Interviewer: The target is a Nostocales response regulator with a CheY-like receiver domain and a winged-helix DNA-binding domain, possibly shown only in part: MKILLIEPELSELSDKNNFFQWLENNGFTVSVAENTSAAIYKAKSELPDLIICNIVEVELDNYYLPKALCEFPTTAIIPLIFAIDKMTQANIRKTMEMGADDCISQSCTEKELLNAIAIRLDRLAFIRQWCTIQASENRFG

The starting nanobody, numbered sequentially along its chain, is: QVQLVESGGGLVQVGGSLRLSCVVSGSQFFIMPVGWYRQAPGKRREMVADIFRVGGTLYAGSVKGRFTISRDNAKKTSYLQMNNVKPEDTGVYYCRLFFREEYWGQGTQVTVSS

In silico complex, binder last:
Amino acid sequence: MKILLIEPELSELSDKNNFFQWLENNGFTVSVAENTSAAIYKAKSELPDLIICNIVEVELDNYYLPKALCEFPTTAIIPLIFAIDKMTQANIRKTMEMGADDCISQSCTEKELLNAIAIRLDRLAFIRQWCTIQASENRFG
Amino acid sequence: QVQLVESGGGLVQVGGSLRLSCVVSGSQFFIMPVGWYRQAPGKRREMVADIFRVGGTLYAGSVKGRFTISRDNAKKTSYLQMNNVKPEDTGVYYCRLFFREEYWGQGTQVTVSS
Repeated sequence: MKILLIEPELSELSDKNNFFQWLENNGFTVSVAENTSAAIYKAKSELPDLIICNIVEVELDNYYLPKALCEFPTTAIIPLIFAIDKMTQANIRKTMEMGADDCISQSCTEKELLNAIAIRLDRLAFIRQWCTIQASENRFG
Repeated sequence: QVQLVESGGGLVQVGGSLRLSCVVSGSQFFIMPVGWYRQAPGKRREMVADIFRVGGTLYAGSVKGRFTISRDNAKKTSYLQMNNVKPEDTGVYYCRLFFREEYWGQGTQVTVSS
């Protein structure tokens, strides 16, 4: 399974939360994008199974990634998790209202990160499998 | 890396019960849904049951109400409880982890005798 990890330009966050290392240790193939434009390009070209976006509070007001992903069906279905530095109610609401599927802390534990990923992938897998079963039952009847 | 090992297959009489187990080596067990498939002689491999973390379970119509899928996260194991088995339940049963990619076990034979 492939995850697109969007890192801020500063390496400070990657030193603090170890997202890249945790994802690799758990068998994910990780692609990294350093900015929104690179993230949109990689999302379209690589079609990751899930996107994790590290973002700081001051960037939330001008962030356009969720809207850009929704321009195409193939990228619109990719679950999008925001990891933010300040988990205030206002920031959570802002993130979710922009179209994120989930919002987590940049200081979360490895277990919390993996659970968030697993829940989003699980829901998508259920829908795909349920639709596949319905299609095969309806194909000849 | 990821290995799935099925066990618990064997001979069972019509109307009887059997429990299959699938032990998974790897953390993918906690991320990917688990499924059971079966293949009868001369037939294509078909879905039997799937178990999800949030979405619950899905069953093939032919086994619904008779088979129950479950999972034990501590043991990284999925179970398929087969009750009231029928001759058409005969086949090789495979455990699967799936998303876009998939991992399969080697299978365990179930034979239903009259």

Designer: All structures and effects on binding here come from computation, not experiment.

Interviewer: The first candidate edits the binder's CDR3: F to N at position 98 and E to W at position 101. What happens?

Designer: It ranks far worse. F98 lay against target Q129, and E101 hydrogen-bonded to target M1's backbone. The candidate has no reliable pose, so its contacts can't explain the drop.

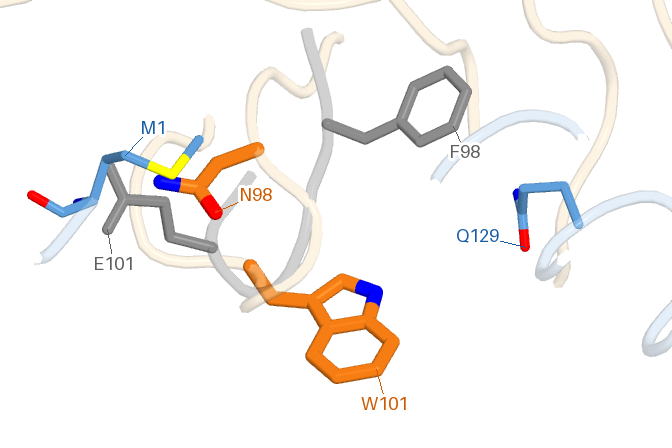
F to N at position 98 and E to W at position 101 near target M1 and Q129, with old side chains gray, new ones orange and target residues blue. Only one of the repeated predictions is pictured each time, with dashes for its possible hydrogen bonds; a bond that most other predictions lack is treated as absent in the text.

Interviewer: What about F to Y at position 52, F to I at position 99 and R to K at position 100?

Designer: Computed binding goes down sharply. In CDR2, Y52 loses the phenylalanine's contact with target Q129. In CDR3, I99 keeps target M1 and L121 but misses D49 and A125, while K100 preserves a salt bridge to D49. Reduced packing is a plausible cause.

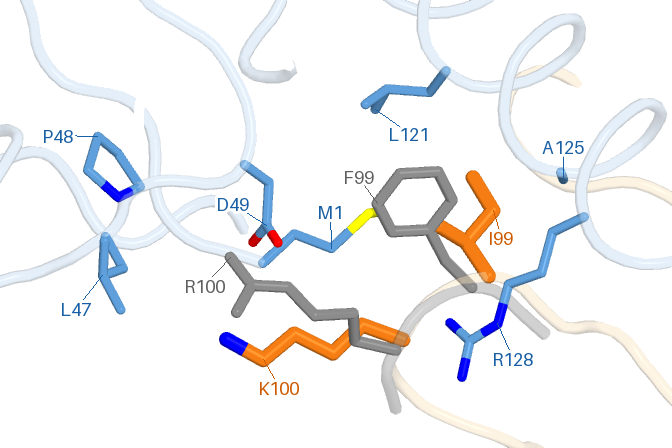
F to I at position 99 and R to K at position 100 near target M1, D49, L121 and A125.

Interviewer: And F to L at position 52, R to D at position 53 and R to V at position 96?

Designer: The predicted effect is strongly negative, and the pose is uncertain. F52 covered target D122, A125, F126 and Q129, R53 hydrogen-bonded to target N115, and R96 only grazed Q129. An aspartate near the acidic D122 could be repelled, though that edit isn't tested alone.

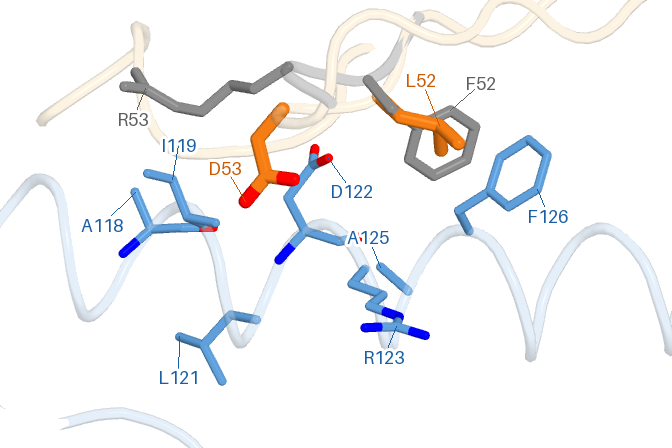
F to L at position 52 and R to D at position 53, overlaid on the earlier pose near target D122, A125 and F126.

Interviewer: How about I to Y at position 31 and G to Y at position 55?

Designer: This is predicted to boost binding and becomes the best design so far. In CDR1, Y31 gives up target M1, keeps F28 and reaches L114 and A118. In CDR2, Y55 retains glycine's backbone hydrogen bond to target D122 and adds packing against D122, R123 and F126. Both rings probably help by covering more helical surface.

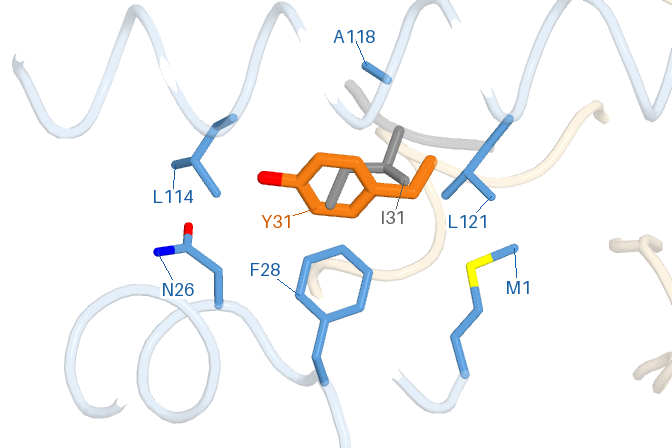
I to Y at position 31 near target M1, F28, L114 and A118.

Interviewer: On that design, what do Q to I at position 28, V to K at position 54 and R to G at position 100 do?

Designer: The modelled interaction gets stronger, so all three carry forward. Binder Q28 only brushed target G27, whereas I28 rests on G27 and F28. K54 keeps the backbone bond to target D122. G100 sacrifices the salt bridge to target D49 but removes a positive charge near target R128. Better packing or less repulsion could explain the gain.

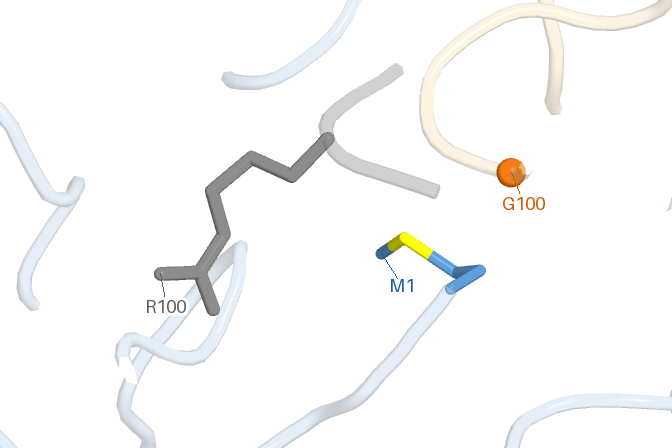
R to G at position 100 near target M1, with the old binder overlaid on the new pose.

Interviewer: And R to V at position 53 with E to F at position 102?

Designer: That ranks worse than the best design so far. V53 still holds target D122 but loses the N115 hydrogen bond and A118 packing. In CDR3, F102 drops glutamate's bond to target M1's backbone and finds no lasting partner. Either loss may matter.

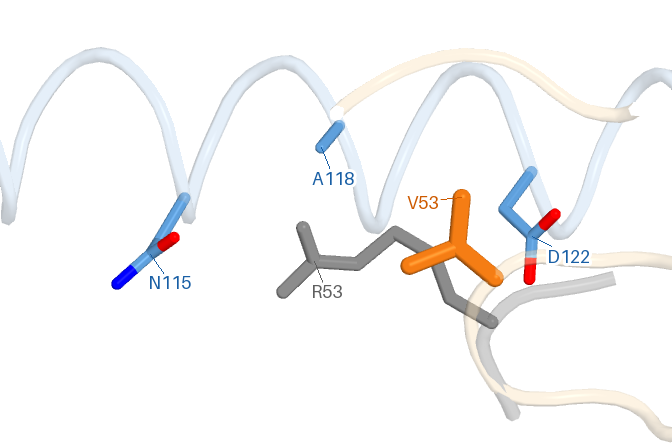
R to V at position 53 near target N115, A118 and D122.

Interviewer: What about M to I at position 32, L to W at position 58 and F to Y at position 99?

Designer: The modelled interaction gets much weaker, with no dependable pose. Binder M32 touched target M1, L58 sat against target F126, Q129, W130 and I133, and F99 against M1, D49, L121, L124 and A125. Larger rings might crowd these sites, but that is conjecture.

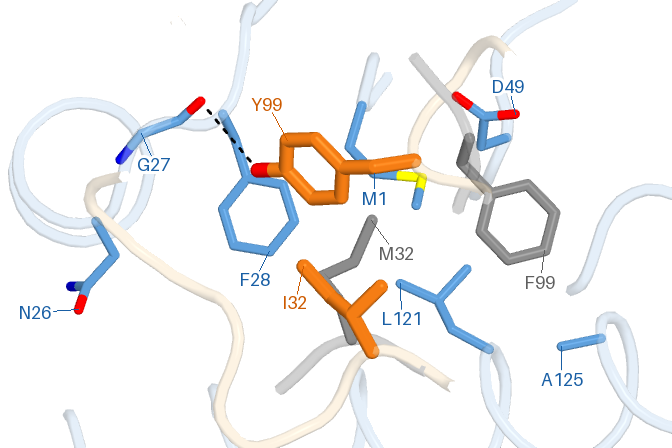
F to Y at position 99 and M to I at position 32 near target M1, D49, L121 and A125.

Interviewer: Take F to R at position 52 with Y to L at position 103.

Designer: It ranks far worse, again without a trustworthy pose. A flexible, charged arginine may suit the patch around target A125 and F126 less than a flat ring. The candidate also removes CDR3's Y103, which touched target M1 and hydrogen-bonded to G27's backbone.

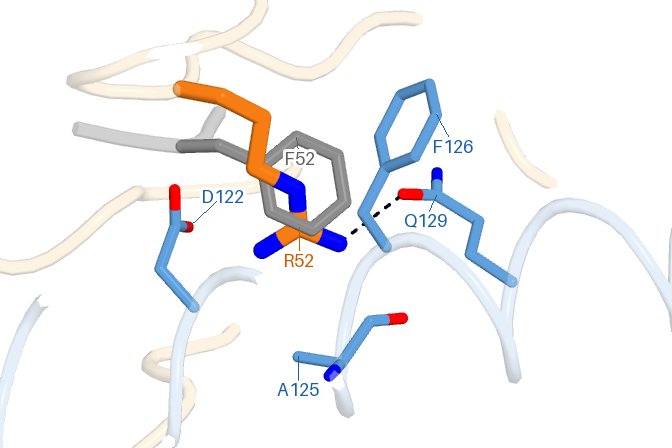
F to R at position 52 near target D122, A125, F126 and Q129.

Interviewer: And M to I at position 32 with F to A at position 52?

Designer: Computed binding goes down steeply, and the model can't place the binder reliably. Alanine is presumably too small to cover the helix around target A125 as F52 did. Every candidate replacing F52 fares badly, although each carries other edits.

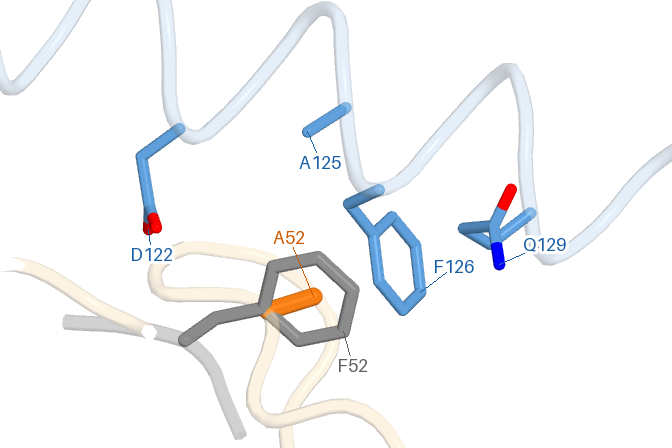
F to A at position 52, overlaid on the earlier pose near target D122, A125, F126 and Q129.

Interviewer: How do P to I at position 33 and Y to E at position 103 fare?

Designer: They are predicted to diminish binding greatly. In CDR1, I33 keeps target D122 but loses A125. E103 holds neither of tyrosine's partners, target M1 and G27, and binder M32 also leaves M1. Loosening around the target's N-terminus may contribute.

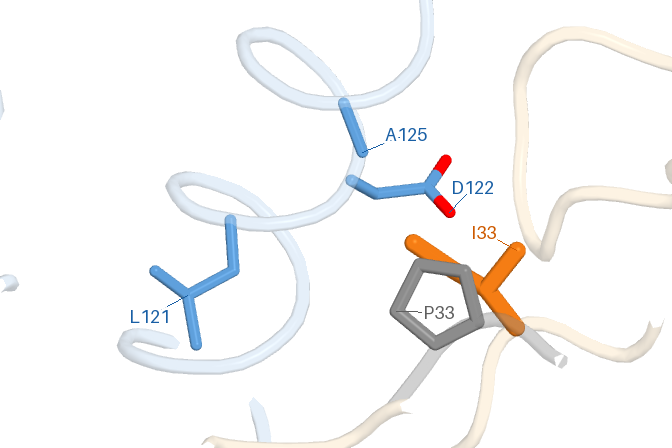
P to I at position 33 near target L121, D122 and A125.

Interviewer: What about R to I at position 53 and F to D at position 99?

Designer: The predicted effect is negative. I53, like valine, loses target N115 and A118. D99 touches only target M1, abandoning D49, L121, L124 and A125. A small acid seems poorly suited to a mostly hydrophobic site bordered by another acid.

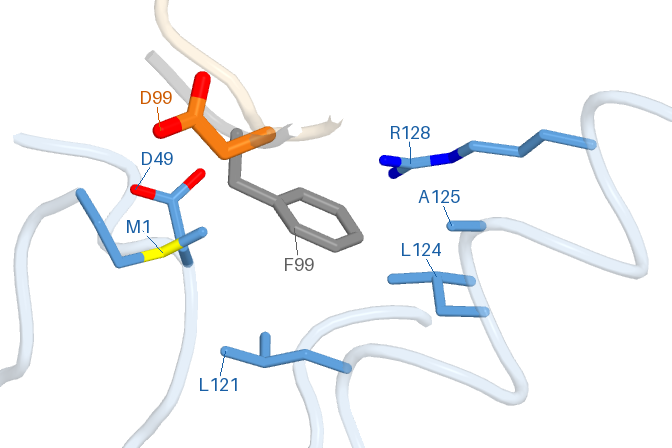
F to D at position 99 near target M1, D49, L121, L124 and A125.

Interviewer: And Y to I at position 31 with Y to S at position 55?

Designer: Computed binding goes down a long way. I31 touches target F28 and A118 but misses L114. S55 hydrogen-bonds to target D122 and still touches F126, yet loses tyrosine's packing and hydrogen bond with R123. Smaller side chains apparently can't replace both rings.

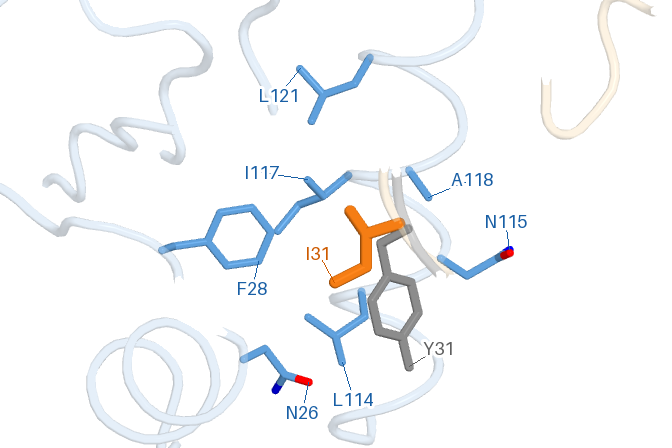
Y to I at position 31 near target F28, L114 and A118.

Interviewer: Consider Y to R at position 31 and E to R at position 102.

Designer: That ranks far worse. R31 leaves target L114 and A118 and merely skims N115, suggesting that this nonpolar patch disfavors charge. R102 loses the bond to target M1's backbone, and binder F52 and R53 each shed some packing.

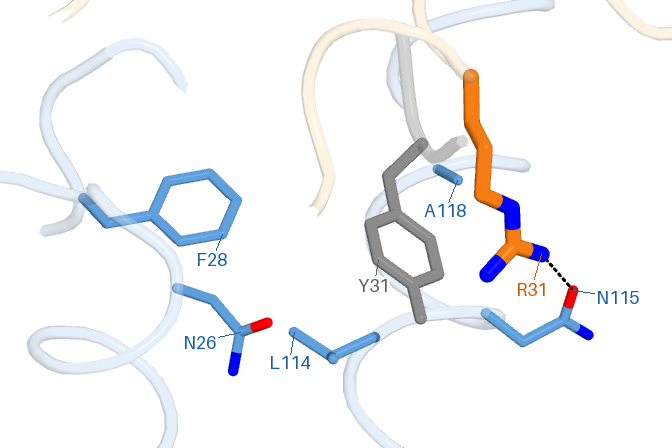
Y to R at position 31 near target L114, N115 and A118.

Interviewer: What do S to R at position 27 and M to L at position 32 do?

Designer: Computed binding goes up, making this the best design so far. In CDR1, R27 keeps serine's hydrogen bond to target N26 and also lies against that residue, while L32 stays on target M1. Binder Y31 gains a hydrogen bond to N26, I28 reaches M1, and G100's backbone bonds to target D49. These additions seem to outweigh losses, including two hydrogen bonds from CDR3 to M1.

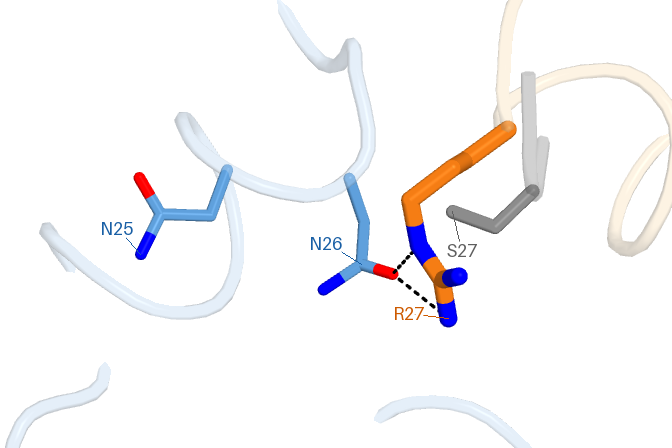
S to R at position 27 near target N25 and N26.

Interviewer: From there, how about Y to L at position 31 and F to Y at position 98?

Designer: The modelled interaction gets weaker, even though Y98 adds a hydrogen bond to target Q129. L31 keeps target F28 and L114 but loses A118 and N26. Hydrophobicity alone probably isn't enough here, since leucine lacks tyrosine's reach and hydroxyl.

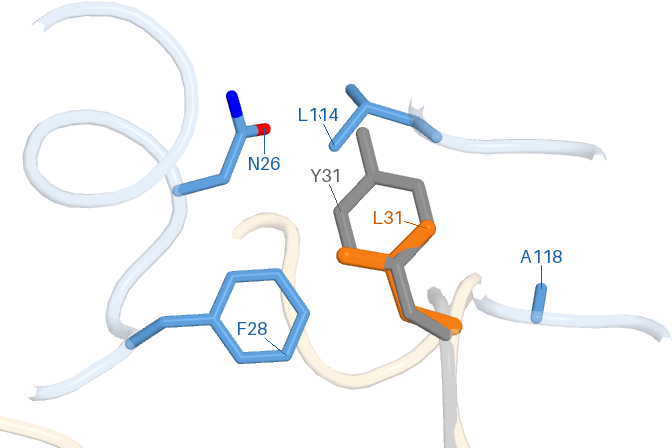
Y to L at position 31 near target N26, F28, L114 and A118.

Interviewer: And Y to E at position 31 with G to K at position 100?

Designer: The predicted effect is strongly negative, despite K100's salt bridge to target D49. E31 retains only a faint touch on target A118, and binder R27 loses target N26. As with arginine, charge at position 31 seems a poor substitute for the ring.

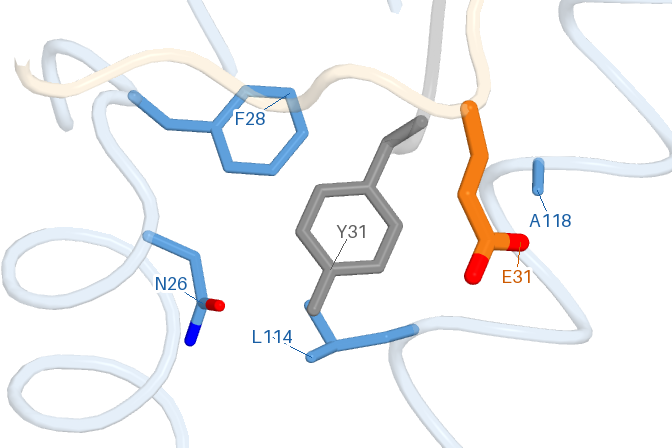
Y to E at position 31 near target N26, F28, L114 and A118.

Interviewer: Which design is best overall?

Designer: The one carrying R27, I28, Y31, L32, K54, Y55 and G100. It ranks far better than the start, with a confidently predicted interface: QVQLVESGGGLVQVGGSLRLSCVVSGRIFFYLPVGWYRQAPGKRREMVADIFRKYGTLYAGSVKGRFTISRDNAKKTSYLQMNNVKPEDTGVYYCRLFFGEEYWGQGTQVTVSS

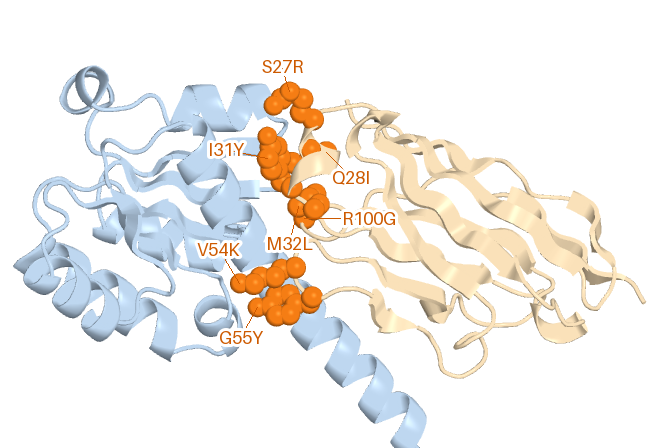
The final complex, with the target pale blue, the binder pale orange and side chains that differ from the start as orange spheres.

Interviewer: What does this target want from a binder?

Designer: The predictions favor aromatic coverage of the target's helix from L114 to I133. Binder Y31 spans target L114, A118 and F28 while hydrogen-bonding to N26. F52 and Y55 cover the stretch around target D122 and F126, and F99 links target M1 to L121, L124 and A125.

Around those rings, the binder's aliphatic I28 and L32 meet target M1, while L58 and framework M47 meet I133. Long polar side chains serve the edges, with R27 at target N26 and R53 at N115. Binder Y37 and D50 hydrogen-bond to target Q129, and the CDR2 backbone holds D122. Glycine suffices at position 100.

The predictions discourage replacing F52, shrinking or charging positions 31 and 99, and shortening Y55 or R53. Because edits come in groups, each preference remains an inference.